# A helical minibinder against plipastatin synthase subunit D

The surface that the binder covered on plipastatin synthase subunit D, from Eubacteriales, was mostly helical. It presented a phenylalanine, a tyrosine and several aliphatic side chains, with polar and acidic groups around them. The binder, a 91-residue minibinder, laid its first two helices against this patch.

Target sequence, which may be one domain of the protein: MERIMQEIWKEVLKLQKMPSIGDSFFDLGGNSFLAVQVIAILEEKYGKTIDIIAFYECETIENLVARIENKESLD

Starting binder: PTRDDKMALLLASRIQEHLDIAKEINGQNLDGASEAFKVTIRVFKRNSQNLLEKLKRLNPKDKEVIRVQREGIKKAKELLRVIDKIMEKLN

Predicted structure:
Amino acid sequence: MERIMQEIWKEVLKLQKMPSIGDSFFDLGGNSFLAVQVIAILEEKYGKTIDIIAFYECETIENLVARIENKESLD
Amino acid sequence: PTRDDKMALLLASRIQEHLDIAKEINGQNLDGASEAFKVTIRVFKRNSQNLLEKLKRLNPKDKEVIRVQREGIKKAKELLRVIDKIMEKLN
Repeated sequence: MERIMQEIWKEVLKLQKMPSIGDSFFDLGGNSFLAVQVIAILEEKYGKTIDIIAFYECETIENLVARIENKESLD
Repeated sequence: PTRDDKMALLLASRIQEHLDIAKEINGQNLDGASEAFKVTIRVFKRNSQNLLEKLKRLNPKDKEVIRVQREGIKKAKELLRVIDKIMEKLN
């Protein structure tokens, strides 16, 4: 999941190199609408649902992926 | 400050950012918008609704934060109206 998120963030944020899983989305130049674009890709292409509030609370790929995988395991 | 104080300030700020973005989008010519863009707008609306609902449920203690919370709720409602106008143009 982390590699997929790195690729999405690189594309959406138009980064020159792959982001680290510890980089903050907002430190990399992200904003709320760019976060919405990431959420849309995850939902449409990968069937994963996350809320924008998760971006504000987690900020990093590492934390976001952990939240997604934790939610799936609690079923 | 309490956790709810901090979260209310954060969400009110993010709601203002969403509102500014929504107003900019609504000022554009949206003819020929891609299906990917339309999906993004639907996700934008859903997440904006979630921001409103989360902000409403917070129980901040600081008087200034409570004022910011109330103003943020008003702005979130305006945000949803602007997004609805965007969606009308996309149809």

All structures and outcomes here came from computer prediction, and none was measured. Each trial altered the best design so far, called the reference, and was compared with it. The starting binder was the first reference.

## Helix 2 across the hydrophobic patch

In trial 1, Ile41Gly was predicted to bind worse. The binder's Ile41, in helix 2, had rested against target Phe33, whereas glycine made no lasting contact with the target. Binder Arg14 also lost target Phe26, and binder Leu51 lost target Tyr56. Glycine has no side chain to cover an aromatic ring and tends to destabilize helices, and either effect could have contributed. The edit was discarded.

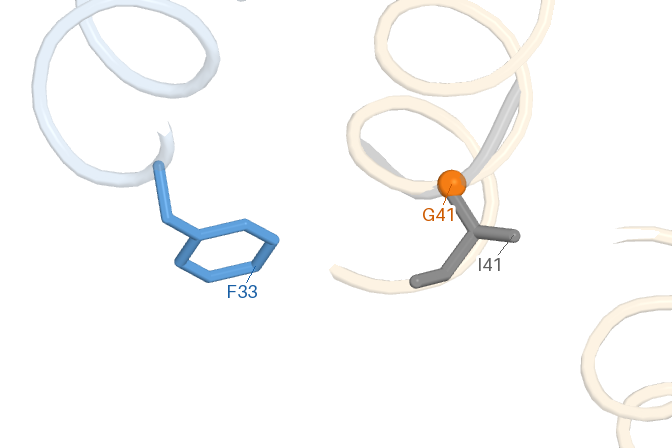
Ile41Gly beside target Phe33, with the old side chain in gray, the new residue in orange and the target in blue. In every panel, a dashed line is a polar contact in that particular model; the discussion ignores those that don't recur across predictions.

Trial 2, Lys54Leu, weakened the modelled interaction. Both residues lay against target Ile53 from helix 2, and the same two distant contacts disappeared as in trial 1. Leucine might seem the natural partner for isoleucine, but lysine offers a hydrocarbon stem of its own, with a charged tip that may have suited the nearby target Asp51. Lysine stayed.

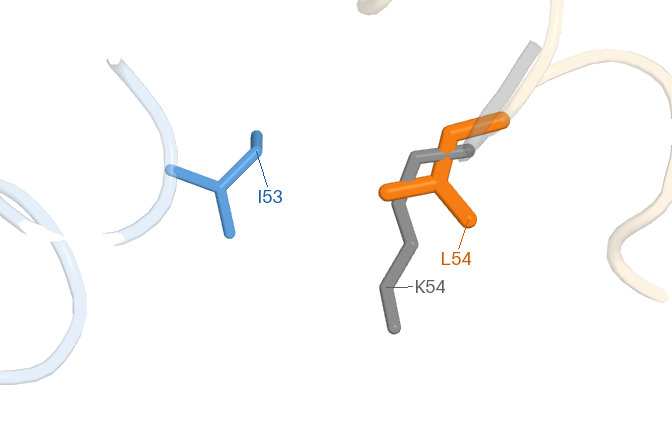
Lys54Leu next to target Ile53.

With Leu51His, in trial 3, the binder was predicted to bind much more weakly. Leucine, in helix 2, had touched target Ile52, Ile53 and Tyr56. Histidine kept Ile52 and Tyr56 and formed a hydrogen bond to the tyrosine, but lost Ile53. In helix 1, binder Leu10 gained contact with target Tyr56, and His18 gained a hydrogen bond to target Ser32. These additions apparently could not pay for placing a polar ring among nonpolar side chains, and leucine was retained.

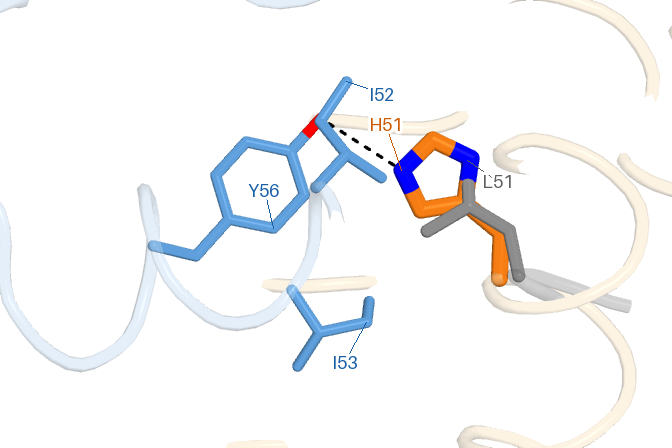
Leu51His with target Ile52, Ile53 and Tyr56.

Phe44Val, the edit in trial 4, was predicted to bind far worse. This helix 2 position met target Phe33 and Val36 both before and after, so the list of partners did not explain the result. Valine is much smaller than phenylalanine and probably covered those partners less completely. The reference was unchanged.

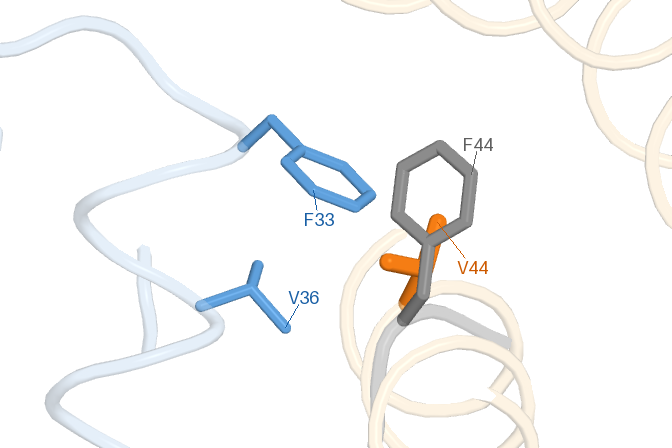
Phe44Val facing target Phe33 and Val36.

## The two contacting helices

In trial 5, Arg14Asp made the modelled interaction weaker. Arginine had reached from helix 1 to target Phe26 and Tyr56. Aspartate still touched Tyr56 and formed hydrogen bonds to it and to target Ser32. Binder Leu11 gained target Ile53 and binder His18 bonded to Ser32, but in helix 2, Asn50 lost its hold on target Asp51 and Leu51 lost Tyr56. A short, charged side chain is costly to strip of water, which may have outweighed the new bonds. The edit was dropped.

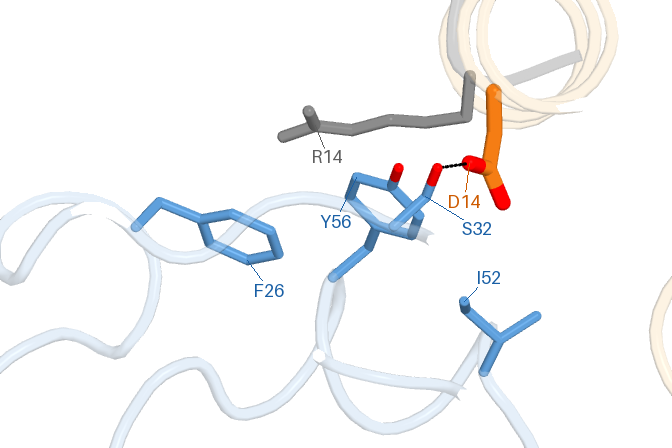
Arg14Asp among target Phe26, Ser32, Ile52 and Tyr56.

Val43Asn was predicted to bind more weakly in trial 6. Valine had sat between helix 2 and target Val36, Ile39 and Ala40, an entirely nonpolar set of neighbors. Asparagine found no steady partner, and the binder adopted a different pose. An amide would find little to hydrogen-bond with among those side chains, although the changed pose made a purely local explanation uncertain. Valine was kept.

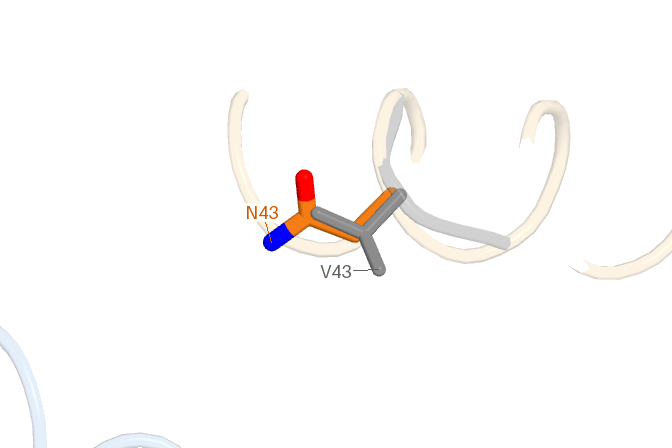
Val43Asn, with the old binder overlaid on the new pose and no target residue near enough to be drawn.

Trial 7 introduced Leu10Ile, which was predicted to bind worse. Leucine, in helix 1, had only grazed target Tyr56, and isoleucine made no consistent contact. Binder Arg14 again lost target Phe26. Isoleucine branches closer to the backbone and may have reached the tyrosine less easily, but such small contact changes explained little. The starting binder remained the reference.

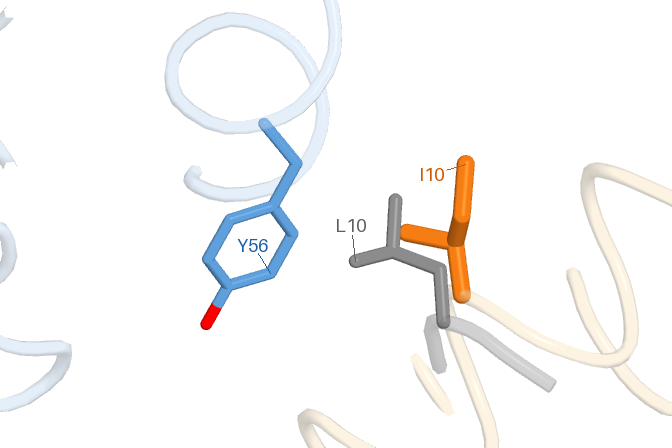
Leu10Ile near target Tyr56.

## Helix 2 between target Ile52 and Phe33

In trial 8, Asn47Val + Val82Thr was predicted to bind far better. Asn47, in helix 2, had touched target Ile52 and formed a hydrogen bond to its backbone. Valine gave up that bond and kept the side-chain contact, while binder Phe37 gained contact with target Phe33. Position 82, in helix 3, had no steady contact with the target as either valine or threonine.

A nonpolar match between binder Val47 and target Ile52 was a plausible source of the gain. However, neither edit was tested alone, and an indirect effect of Thr82 could not be excluded. Both were carried into the new reference.

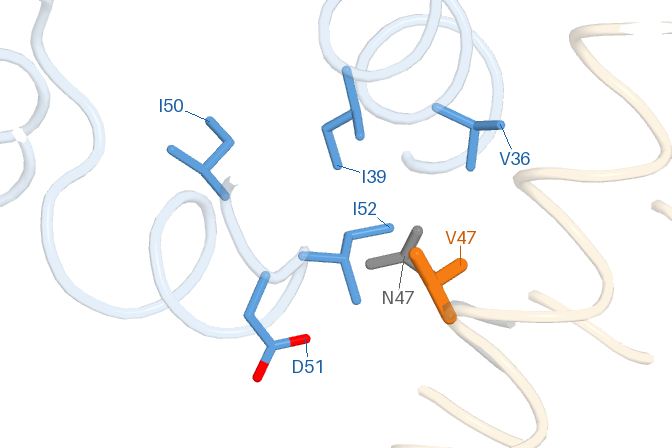
Asn47Val with target Val36, Ile39, Ile50, Asp51 and Ile52.

The modelled interaction got weaker with Phe44Met in trial 9. Phenylalanine had touched both target Phe33 and Val36, but methionine met only Phe33. Binder Phe37 and Ile41 also lost Phe33, although binder Leu11 gained target Tyr56. The flexible methionine chain probably could not replace a broad, rigid ring that helped organize its neighbors. The edit was not kept.

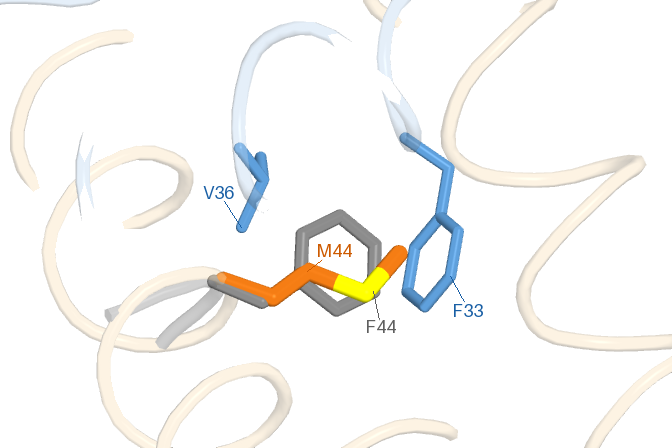
Phe44Met beside target Phe33 and Val36.

Trial 10, Phe44Ile, was predicted to bind much worse. Isoleucine retained target Phe33 and Val36, yet binder Phe37 and Ile41 again lost Phe33, and binder Val43 lost target Ile39. A new salt bridge from binder Lys54 to target Asp51 did not compensate, and phenylalanine stayed. All three replacements at position 44 were hydrophobic, which suggested that size and shape mattered here. The two that branch next to the backbone, valine and isoleucine, carried the largest penalties.

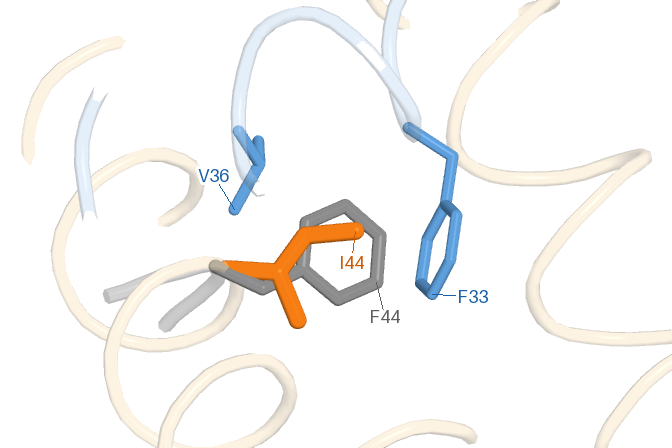
Phe44Ile against target Phe33 and Val36.

## Target Tyr56 and the acidic rim

In trial 11, Arg14Ile was predicted to bind more tightly. Arginine in this reference touched target Tyr56, and isoleucine did the same without bringing a charge into the interface. Binder Met7 gained target Ile53, binder Val47 gained target Val36, and binder His18 switched its hydrogen bond from target Tyr56 to Ser32. Binder Phe37 lost target Phe33, and binder Val43 lost target Ile39. Taken with the aspartate result, this suggested that a compact nonpolar side chain suited the space beside the tyrosine. The design became the reference.

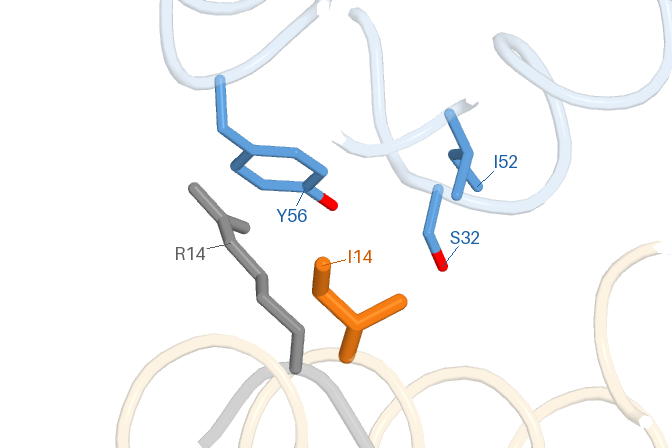
Arg14Ile with target Ser32, Ile52 and Tyr56.

Val39Arg, in trial 12, left predicted binding about the same. Valine had touched target Glu44 from helix 2, and arginine kept that contact while adding a salt bridge. Ion pairs at the edge of an interface compete with water and restrain a flexible side chain, which may explain why this one brought no clear benefit. The reference kept valine.

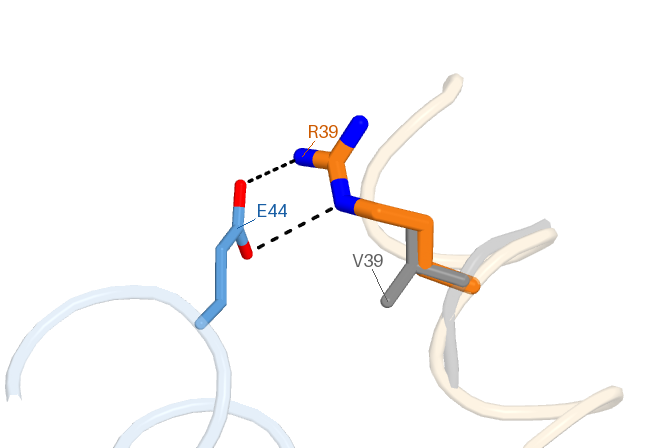
Val39Arg next to target Glu44.

With Ile14Phe in trial 13, the modelled interaction became far weaker. Isoleucine had rested on target Tyr56, but phenylalanine left the tyrosine and only brushed target Ser32. Binder Met7 lost target Ile53 as well. The rigid ring was probably the wrong shape for the space that isoleucine filled, so removing charge at position 14 was not enough. The edit was discarded.

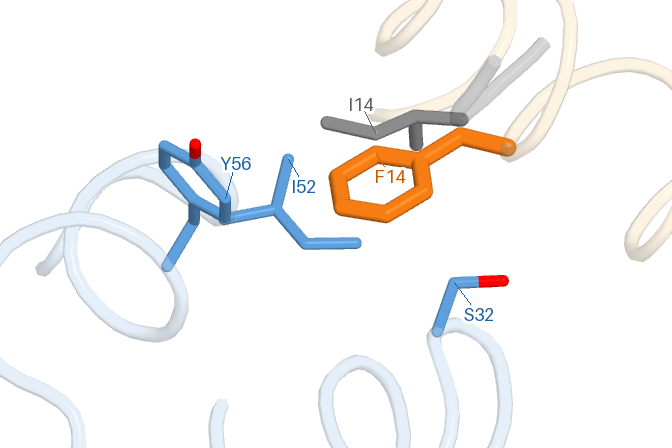
Ile14Phe near target Ser32, Ile52 and Tyr56.

Trial 14 combined Ile14Phe + Leu51Met and was predicted to bind far worse. Phenylalanine again gave up target Tyr56, this time settling against Ser32. Binder Leu51 made only slight contact with target Ile52 in this reference, and methionine made a fuller one. Since Ile14Phe alone had carried a large penalty, it probably accounted for this one too. Methionine did not rescue it, and its own effect remained unknown. Neither edit was kept.

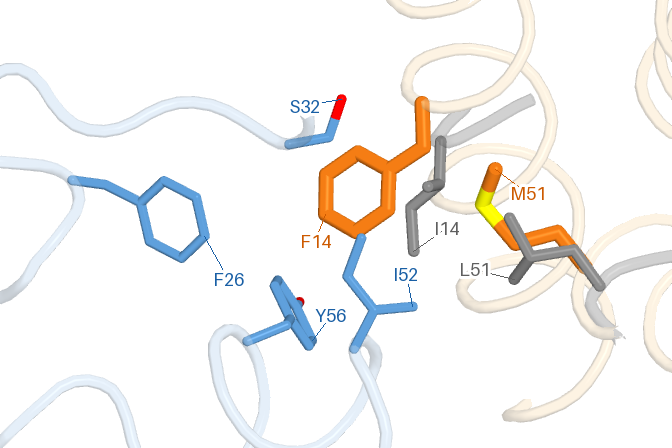
Ile14Phe + Leu51Met, with target Phe26, Ser32, Ile52 and Tyr56.

## Around target Ser32 and Phe33

In trial 15, His18Ser strengthened the modelled interaction. Histidine, in helix 1, had both leaned on target Ser32 and formed a hydrogen bond to it. Serine kept the bond with far less bulk. Binder Glu17 exchanged a hydrogen bond to Ser32 for one to target Tyr56, while still bonding to the Ser32 backbone. Binder Ile21 gained target Asn31, and binder Phe37 regained target Phe33. The smaller residue may have let its neighbors settle more closely onto the target. This design became the reference.

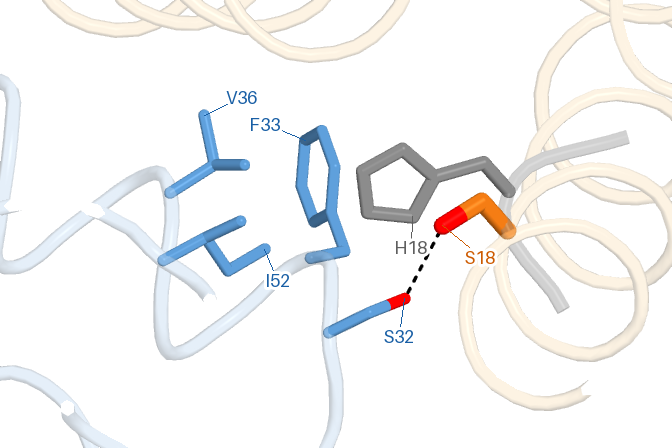
His18Ser with target Ser32, Phe33, Val36 and Ile52.

Glu17Arg was predicted to bind more weakly in trial 16. From helix 1, glutamate had touched target Asn31 and Ser32 and formed hydrogen bonds to the Ser32 backbone and to Tyr56. Arginine merely lay against Tyr56. Binder Ile14 gained target Ile53 as Met7 lost it, and binder Ile21 and Thr40 gained target Ser32 and Val36, respectively. A carboxylate can accept hydrogen bonds from a backbone amide and a tyrosine hydroxyl, whereas arginine's side chain is a donor, which probably explained the loss. Glutamate stayed.

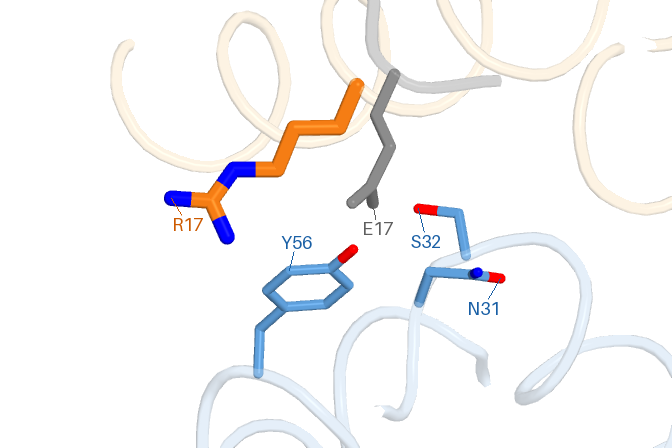
Glu17Arg beside target Asn31, Ser32 and Tyr56.

In trial 17, Phe37Tyr made no appreciable difference to the modelled interaction. Either ring, projecting from helix 2, lay against target Phe33. The added hydroxyl formed no new bond to the target and seemed simply to be tolerated. Phenylalanine was retained.

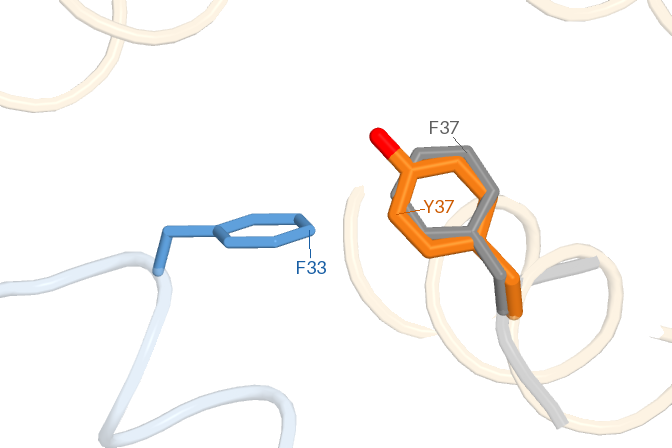
Phe37Tyr against target Phe33.

## The whole interface

The best design was that of trial 15, which carried Arg14Ile + His18Ser + Asn47Val + Val82Thr. It was predicted to bind far better than the starting binder, and its interface was modelled with confidence.

Final binder: PTRDDKMALLLASIIQESLDIAKEINGQNLDGASEAFKVTIRVFKRVSQNLLEKLKRLNPKDKEVIRVQREGIKKAKELLRTIDKIMEKLN

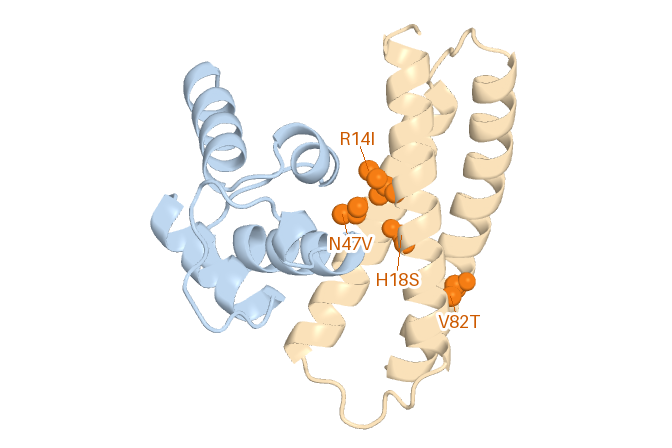
The final complex, with the target in pale blue, the binder in pale orange and the side chains that differ from the start as orange spheres.

The predictions favored a closely fitted nonpolar core. Target Phe33 was surrounded by binder Ile21, Ile25, Phe37, Thr40, Ile41 and Phe44. Position 44 did best with its aromatic ring, position 41 did better with isoleucine than glycine, and position 37 accepted phenylalanine or tyrosine. Over target Val36, Ala40 and Ile52, the favored binder residues were aliphatic: Val43, Leu51 and Val47, the last tested only alongside Thr82. Beside target Tyr56, they were Leu10 and the compact Ile14, with Met7 and Leu11 covering target Ile53.

Among polar groups, the predictions favored a hydrogen-bond acceptor at binder position 17 and a small serine at 18, both facing target Ser32. Binder Lys54 lay against target Ile53 and paired with Asp51, and binder Arg46 paired with target Glu43, though that arginine was never varied. A further salt bridge at position 39 added nothing clear. The predictions argued against polar replacements at 43 and 51, smaller side chains at 44, charge or a phenyl ring at 14, charge reversal at 17, and leucine in place of lysine at 54.